# Side-chain replacements in a minibinder against a DUF6265 protein

## The starting design

The starting design is a helical minibinder of 63 residues, set against the strands and loops of a DUF6265 domain-containing protein from Bacteroidota.

Target sequence: MKYLLLLLLFSTSICFSQTEKTLAPKLQNIAWISGNWKGEAFGGKTEENWSKPSGGSMMATFKLIDKNEVVFYEIEIIREIENSLLLQLKHFGNDLKGWETKDETVDFPLIKLTSTKAIFKGMTFEKVNDNEMNVYVDIKDENGNIENVKFNYKK

Starting binder sequence: MRIRFDFEGMSQNDRYLAIIYAYARPDSISLESLERIAEEARAMDSPPTGALERVEAAIERRR

Modelled complex:
């Protein structure tokens, strides 16, 4: 009786150890995104700089460089909203003229947060280690096929 | 290798991501999709002139 109960508990512990825990949608739980990141995507160089959490938000700048010229900039925020996180961004040309209108943003609501992943709708941040992260962006073609664009960032 | 987009079937976010990808890598995008993107960009109140120039140059290279 006692050793049979012990075996069942041991088996259930093994099963549970393979499941990533969903974390509360708090900026403290994504603070690992902060830093000065350099990567490559779209055949060009990318730079992305995230502030530490402050004032209920994290803020970033992004640039894509191709053939030694900036193609565009982004300004990004992740802010705490009611029971979730929201990533918002706007695009700017290399002359800092905005592409979205004054009141328009591109919005990515949080789907799920774990210790290693912040999954926003269409954009996922993945922690590899303290000095490396990946960002994944999904591009859908005319047939509904997904091309997953990967940014491998190192600081 | 050239990606074609179905802009009418896309969500707003998917559409923005597709357009940004096209601005970054216009040579990877089908001519039909580039022409659609250029037409819409020219019609904006504040056209993205630098990105539009890249798209239009890619269109011209294929003519």

Every structure and binding outcome described here comes from computation, not experiment.

Binder helix 1 supplies much of the interface. Its Leu17, Ile20, Tyr21, Tyr23 and Ala24 cover a hydrophobic target surface that includes Phe42, Phe72, Trp99, Phe108, Val137 and Ile139. Binder residues 4 to 6 run beside target Ile139 and Glu142, while binder Pro48, Ala51 and Arg54 reach target Trp99, Val71 and Asp66. Each round modifies the best design so far, called the template, and is compared with it.

## Round 1: Tyr21→Val

If the binder takes on Tyr21→Val, its engagement with the target is predicted to be impaired. Tyr21, on helix 1, rests against target Phe42 and Ile139, whereas the variant cannot be placed reliably. Valine is probably too short to span these residues, and its β-branching is less suited to a helix.

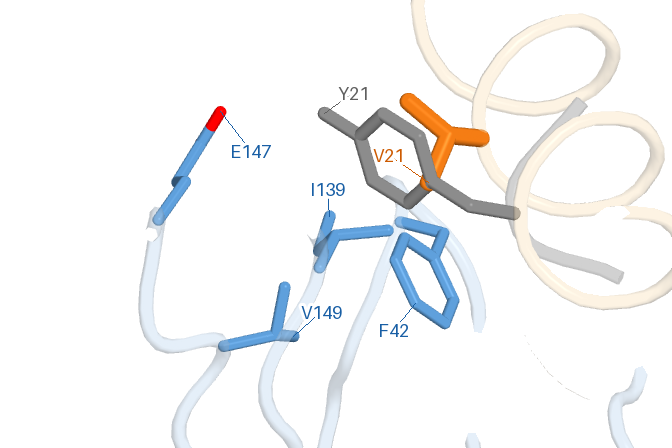
Tyr21→Val near target Phe42, Ile139 and Glu147, with the old side chain gray, the new one orange and target residues blue. Each close-up shows one of several predicted models, with close polar atoms joined by dashes; the text follows the consensus of the predictions, so the two can differ.

## Round 2: Asp14→Ala/Tyr16→Phe

With Asp14→Ala/Tyr16→Phe, the binder is expected to bind less tightly. On helix 1, Asp14 forms a salt bridge with target Lys140, and Tyr16 hydrogen-bonds to target Glu104 while touching Val106. The variant has no dependable pose. Losing the carboxylate, the hydroxyl or both could be responsible.

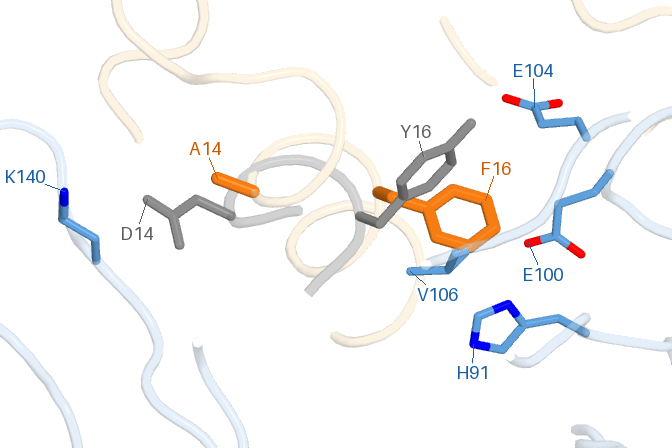
Asp14→Ala/Tyr16→Phe overlaid on the template's pose, near target Glu104, Val106 and Lys140.

## Round 3: Leu17→Tyr/Arg25→Leu

The predicted effect of Leu17→Tyr/Arg25→Leu is weaker binding. Leu17 nestles against target Phe108 and Val137, and Arg25, just past helix 1, hydrogen-bonds to the backbone of target Phe42. The variant's position is uncertain. Tyrosine may crowd the hydrophobic site, and a leucine side chain cannot donate arginine's hydrogen bond, but the two effects are not separated.

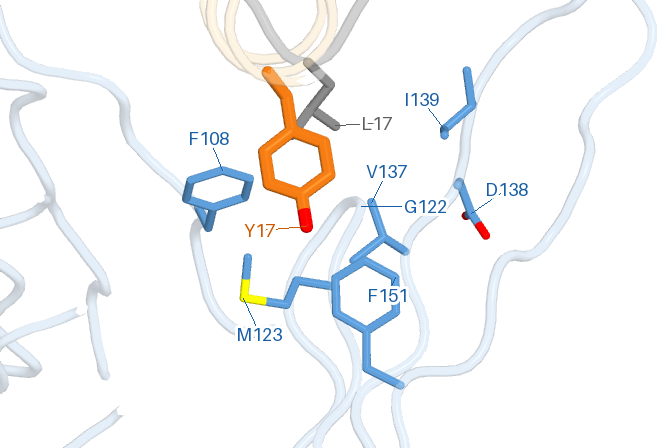
Leu17→Tyr among target Phe108, Val137 and Ile139.

## Round 4: Phe5→Trp

The predicted binding call for Phe5→Trp is a loss. Phe5, in the binder's N-terminal loop, leans on target Ile139, and no convincing arrangement emerges with tryptophan. Both residues are aromatic, so the larger indole may simply fit this spot poorly.

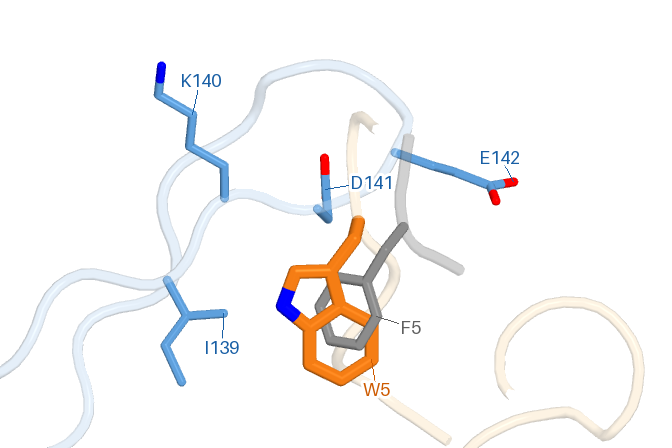
Phe5→Trp beside target Ile139, Lys140, Asp141 and Glu142.

## Round 5: Ala51→Ser/Arg54→Pro

One would expect Ala51→Ser/Arg54→Pro to bind more weakly than the template. In helix 3, Ala51 touches target Trp99, while Arg54 pairs with target Asp66 and brushes Val71. The variant's placement is unreliable. Proline removes the charge and tends to break helices, making it a plausible cause, although the more polar serine may contribute.

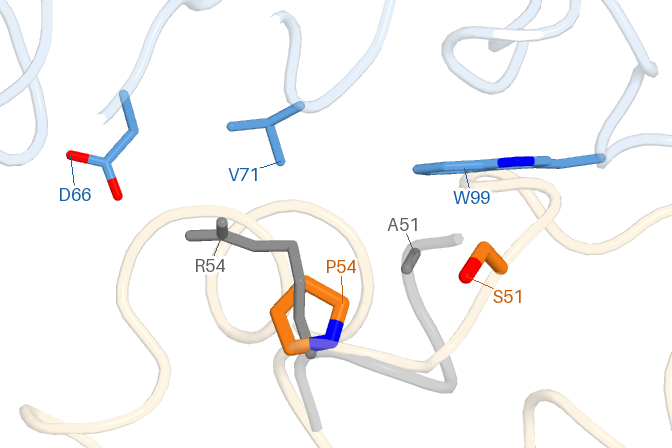
Ala51→Ser/Arg54→Pro overlaid on the template's pose, near target Asp66, Val71 and Trp99.

## Round 6: Asp6→Tyr/Leu17→Glu

Relative to the template, Asp6→Tyr/Leu17→Glu is predicted to weaken the interaction. Asp6 lies against target Glu142, and Leu17 against target Phe108 and Val137. The variant finds no trustworthy pose. Burying glutamate among nonpolar side chains would be costly, though Tyr6 may share the blame. The template remains the starting design.

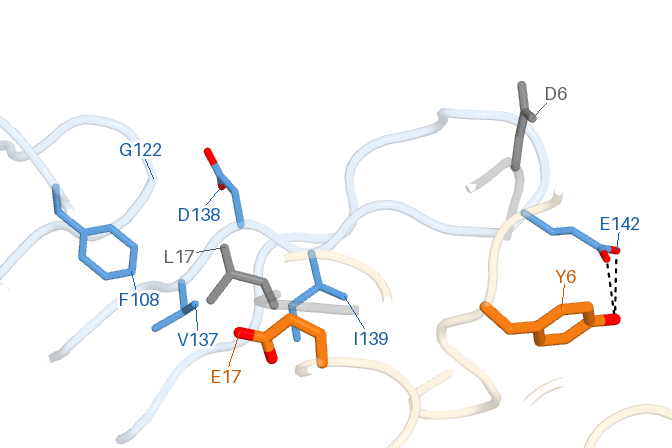
Asp6→Tyr/Leu17→Glu with target Phe108, Val137, Ile139 and Glu142.

## Round 7: Asp6→Pro/Ala51→Ile

If the binder takes on Asp6→Pro/Ala51→Ile, its engagement is predicted to be enhanced. Pro6 keeps the contact with target Glu142, and may help by stiffening the loop and removing a negative charge beside that glutamate. Ile51 retains target Trp99 and also reaches Val71.

Helix 1 adjusts as well. Binder Tyr16 leaves target Glu104 and Val106 to lie against Trp99 and hydrogen-bond to its backbone. Binder Leu17 gains target Ile139, while binder Asn13 loses its hydrogen bond to the target Asp107 backbone. Neither replacement can be credited alone, and both enter the template.

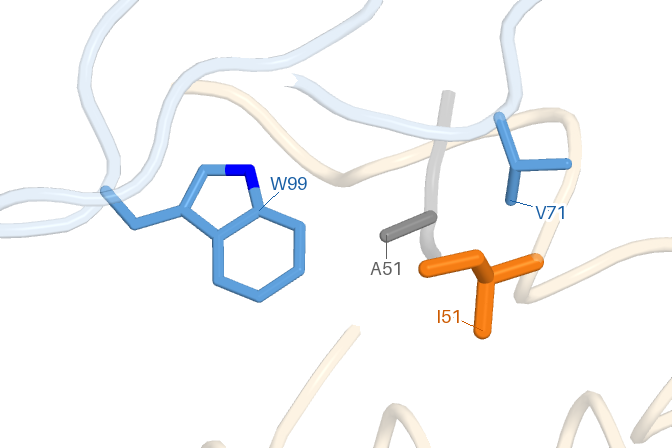
Ala51→Ile next to target Val71 and Trp99.

## Round 8: Arg4→Ile/Arg54→Phe

With Arg4→Ile/Arg54→Phe, the binder is expected to bind about as tightly. Arg4 holds target Glu142 through a salt bridge and a backbone hydrogen bond, whereas Ile4 makes no lasting contact. Phe54 trades the salt bridge with target Asp66 for packing against Asp66 and Val71.

The pose shifts: binder Phe5 moves from target Ile139 to Glu142, and binder Ile20 gains target His91, among other changes. New packing may offset the lost charge pairs. The template is unchanged.

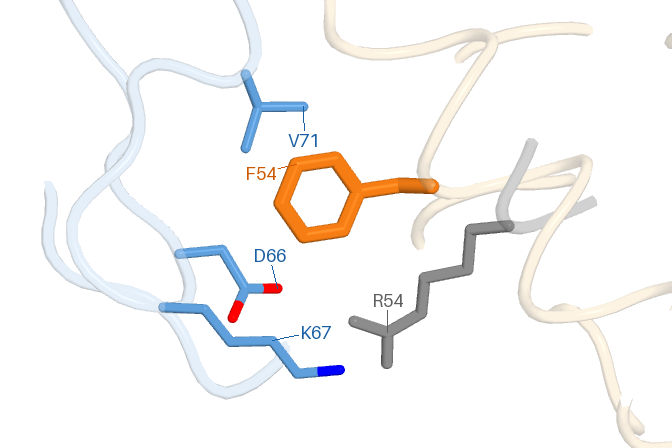
Arg54→Phe near target Asp66, Lys67 and Val71.

## Round 9: Ala41→Leu/Ile51→Ala

The predicted effect of Ala41→Leu/Ile51→Ala is much stronger binding. Position 41, in helix 2, has no persistent target contact with either side chain, and restoring Ala51 gives up the contacts with target Val71 and Trp99. Elsewhere, binder Ser46 leaves target Lys97 and hydrogen-bonds to Asp95 and, through a backbone interaction, to Trp99. Binder Ile3 meets target Glu147.

Contacts at the replaced positions do not explain the gain. Leu41 might stabilize the binder's fold, or the smaller Ala51 might let the preceding loop settle. Both are carried forward, along with Pro6.

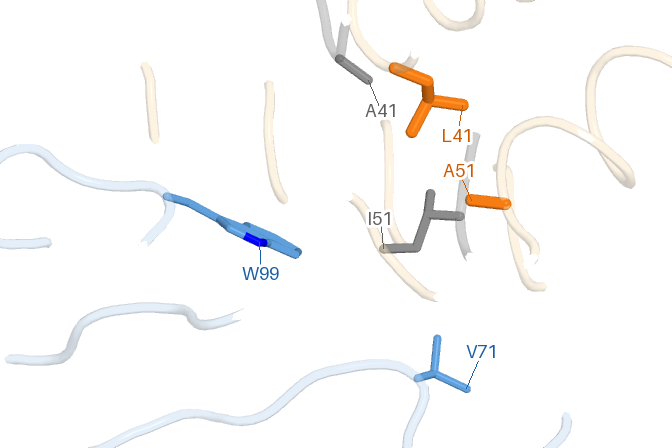
Ala41→Leu/Ile51→Ala, with target Val71 and Trp99.

## Round 10: Arg4→Asn/Thr49→Met

The predicted binding call for Arg4→Asn/Thr49→Met is essentially no change. Asn4 keeps the backbone pairing with target Glu142 and substitutes a hydrogen bond for the salt bridge. In the loop before helix 3, Thr49 hydrogen-bonds to target Asn94 and the backbones of Val70 and Val71, while Met49 retains only the Val71 bond. The surviving main-chain interactions may explain the tolerance. Neither replacement is kept.

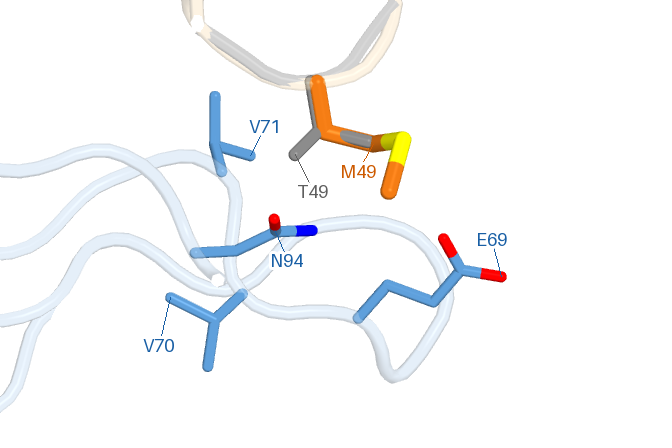
Thr49→Met beside target Val70, Val71 and Asn94.

## Round 11: Tyr16→Leu

One would expect Tyr16→Leu to bind more weakly than the template. Leucine still touches target Trp99 and Glu100, but loses tyrosine's contact with His91 and its hydrogen bond to the Trp99 backbone. Hydrophobic bulk alone appears insufficient at this helix 1 position.

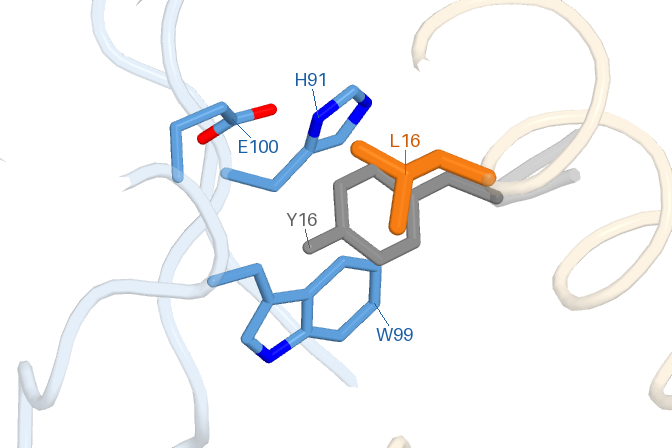
Tyr16→Leu near target His91, Trp99 and Glu100.

## Round 12: Tyr23→Arg

Relative to the template, Tyr23→Arg is predicted to make the interaction much stronger. Near the end of helix 1, Tyr23 lies against target Asp66 and Val71 and hydrogen-bonds to Asp66. Arginine preserves the packing with its long aliphatic stem and forms a salt bridge with Asp66.

That charge pairing probably drives the gain, even though binder Arg54 now sits near the like-charged target Lys67 and binder Ile3 loses target Glu147. Arg23 joins the template.

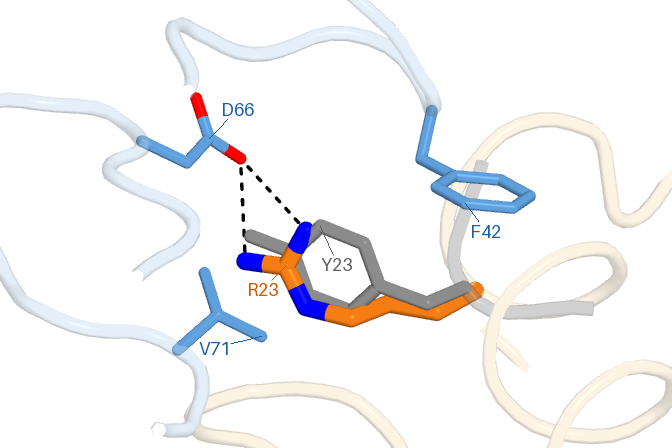
Tyr23→Arg with target Phe42, Asp66 and Val71.

## Round 13: Asn13→Ser/Met44→Ile

If the binder takes on Asn13→Ser/Met44→Ile, its engagement is predicted to be impaired. Position 13, in helix 1, still touches target Val106, and loop position 44 still touches target Trp99. Binder Leu17 gains target Phe42, but binder Phe5 loses target Lys140 and Asp141. With local partners unchanged, the contacts give no clear cause. The template is retained.

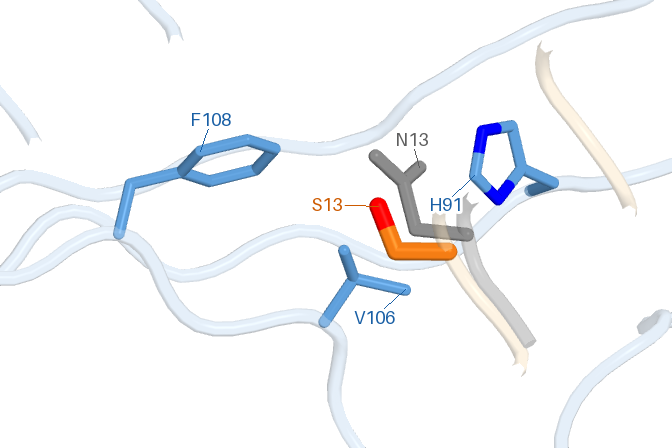
Asn13→Ser near target His91, Val106 and Phe108.

## Round 14: Ile20→Met/Arg23→Tyr

With Ile20→Met/Arg23→Tyr, the binder is expected to bind less tightly. Ile20 sits among target Phe42, Phe72 and Trp99, and methionine fails to keep Trp99. Tyr23 turns the salt bridge with target Asp66 back into a hydrogen bond, and binder Tyr21 loses its hydrogen bond to target Glu147. Given round 12, the reversal at position 23 could suffice, so the effect of Met20 is unresolved. Both are discarded.

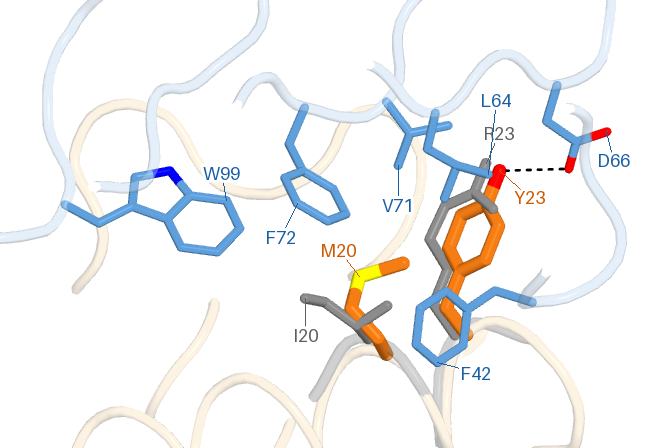
Ile20→Met/Arg23→Tyr among target Phe42, Asp66, Val71, Phe72 and Trp99.

## Round 15: Tyr16→Phe/Ser46→Gly

The predicted effect of Tyr16→Phe/Ser46→Gly is weaker binding. Phe16 contacts target Phe72, His91 and Trp99, but gives up Glu100 and the hydrogen bond to the Trp99 backbone. Gly46 keeps the backbone interaction with target Trp99 while losing serine's bond to Asp95. Binder Ile20 also parts from Trp99.

Either missing hydroxyl could matter, although rounds 2 and 11 are consistent with a preference for tyrosine at 16. The template stands.

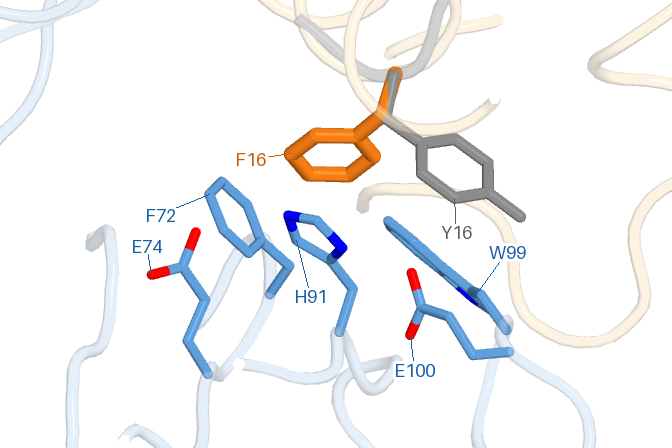
Tyr16→Phe near target Phe72, His91, Trp99 and Glu100.

## Round 16: Asn13→Tyr

The predicted binding call for Asn13→Tyr is little or no change. Asn13 touches target Val106, and tyrosine extends to His91 and Phe108 as well. The added contact brings no evident benefit, suggesting that this position has room for a ring but does not need one. Asn13 stays.

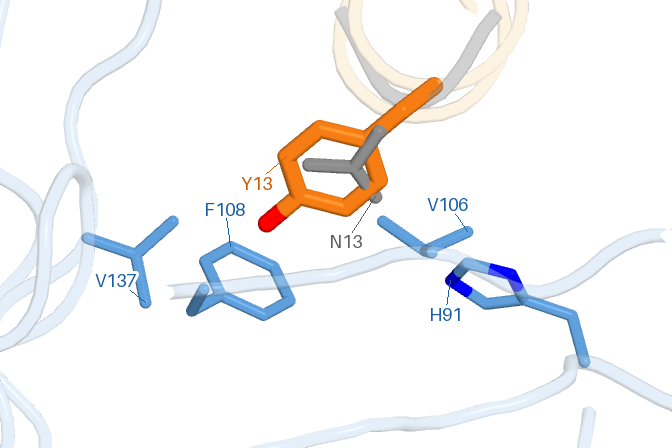
Asn13→Tyr beside target His91, Val106 and Phe108.

## The resulting design

The best design overall is the template from round 12, which carries Asp6→Pro/Tyr23→Arg/Ala41→Leu. It is predicted to bind far better than the starting design, and its interface is modelled with confidence.

Final binder sequence: MRIRFPFEGMSQNDRYLAIIYARARPDSISLESLERIAEELRAMDSPPTGALERVEAAIERRR

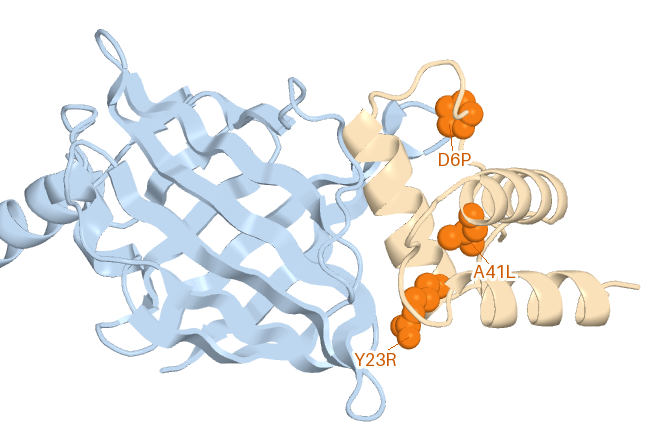
The final complex, with the target pale blue, the binder pale orange and side chains that differ from the start as orange spheres.

## What the target wants from a binder

The predictions favor a helix that covers the target's hydrophobic surface with Leu17 against Val137 and Ile139, Ile20 against Phe42, Phe72 and Trp99, and Ala24 against Phe42. Tyrosines flank this patch and combine packing with hydrogen bonding: binder Tyr16 at target Trp99, and binder Tyr21 at target Ile139 and Glu147. The clearest single gain comes from arginine at binder position 23, opposite target Asp66.

The binder's loops extend the interface. Phe5 lies along target residues 139 to 141, with Arg4 and Pro6 at Glu142. Binder Met44 and Pro48 meet target Trp99, Asp45 pairs with target Lys97, and Ser46 and Thr49 supply hydrogen bonds. Pro6 and the Leu41/Ala51 combination are favored, though their individual contributions are unknown. Positions 4, 13, 49 and 54 accept some variation without a predicted gain.

The predictions disfavor valine at 21, leucine at 16 and tryptophan at 5. Paired replacements also caution, less conclusively, against glutamate or tyrosine at 17, proline at 54, and removing the hydroxyls at 16 and 46.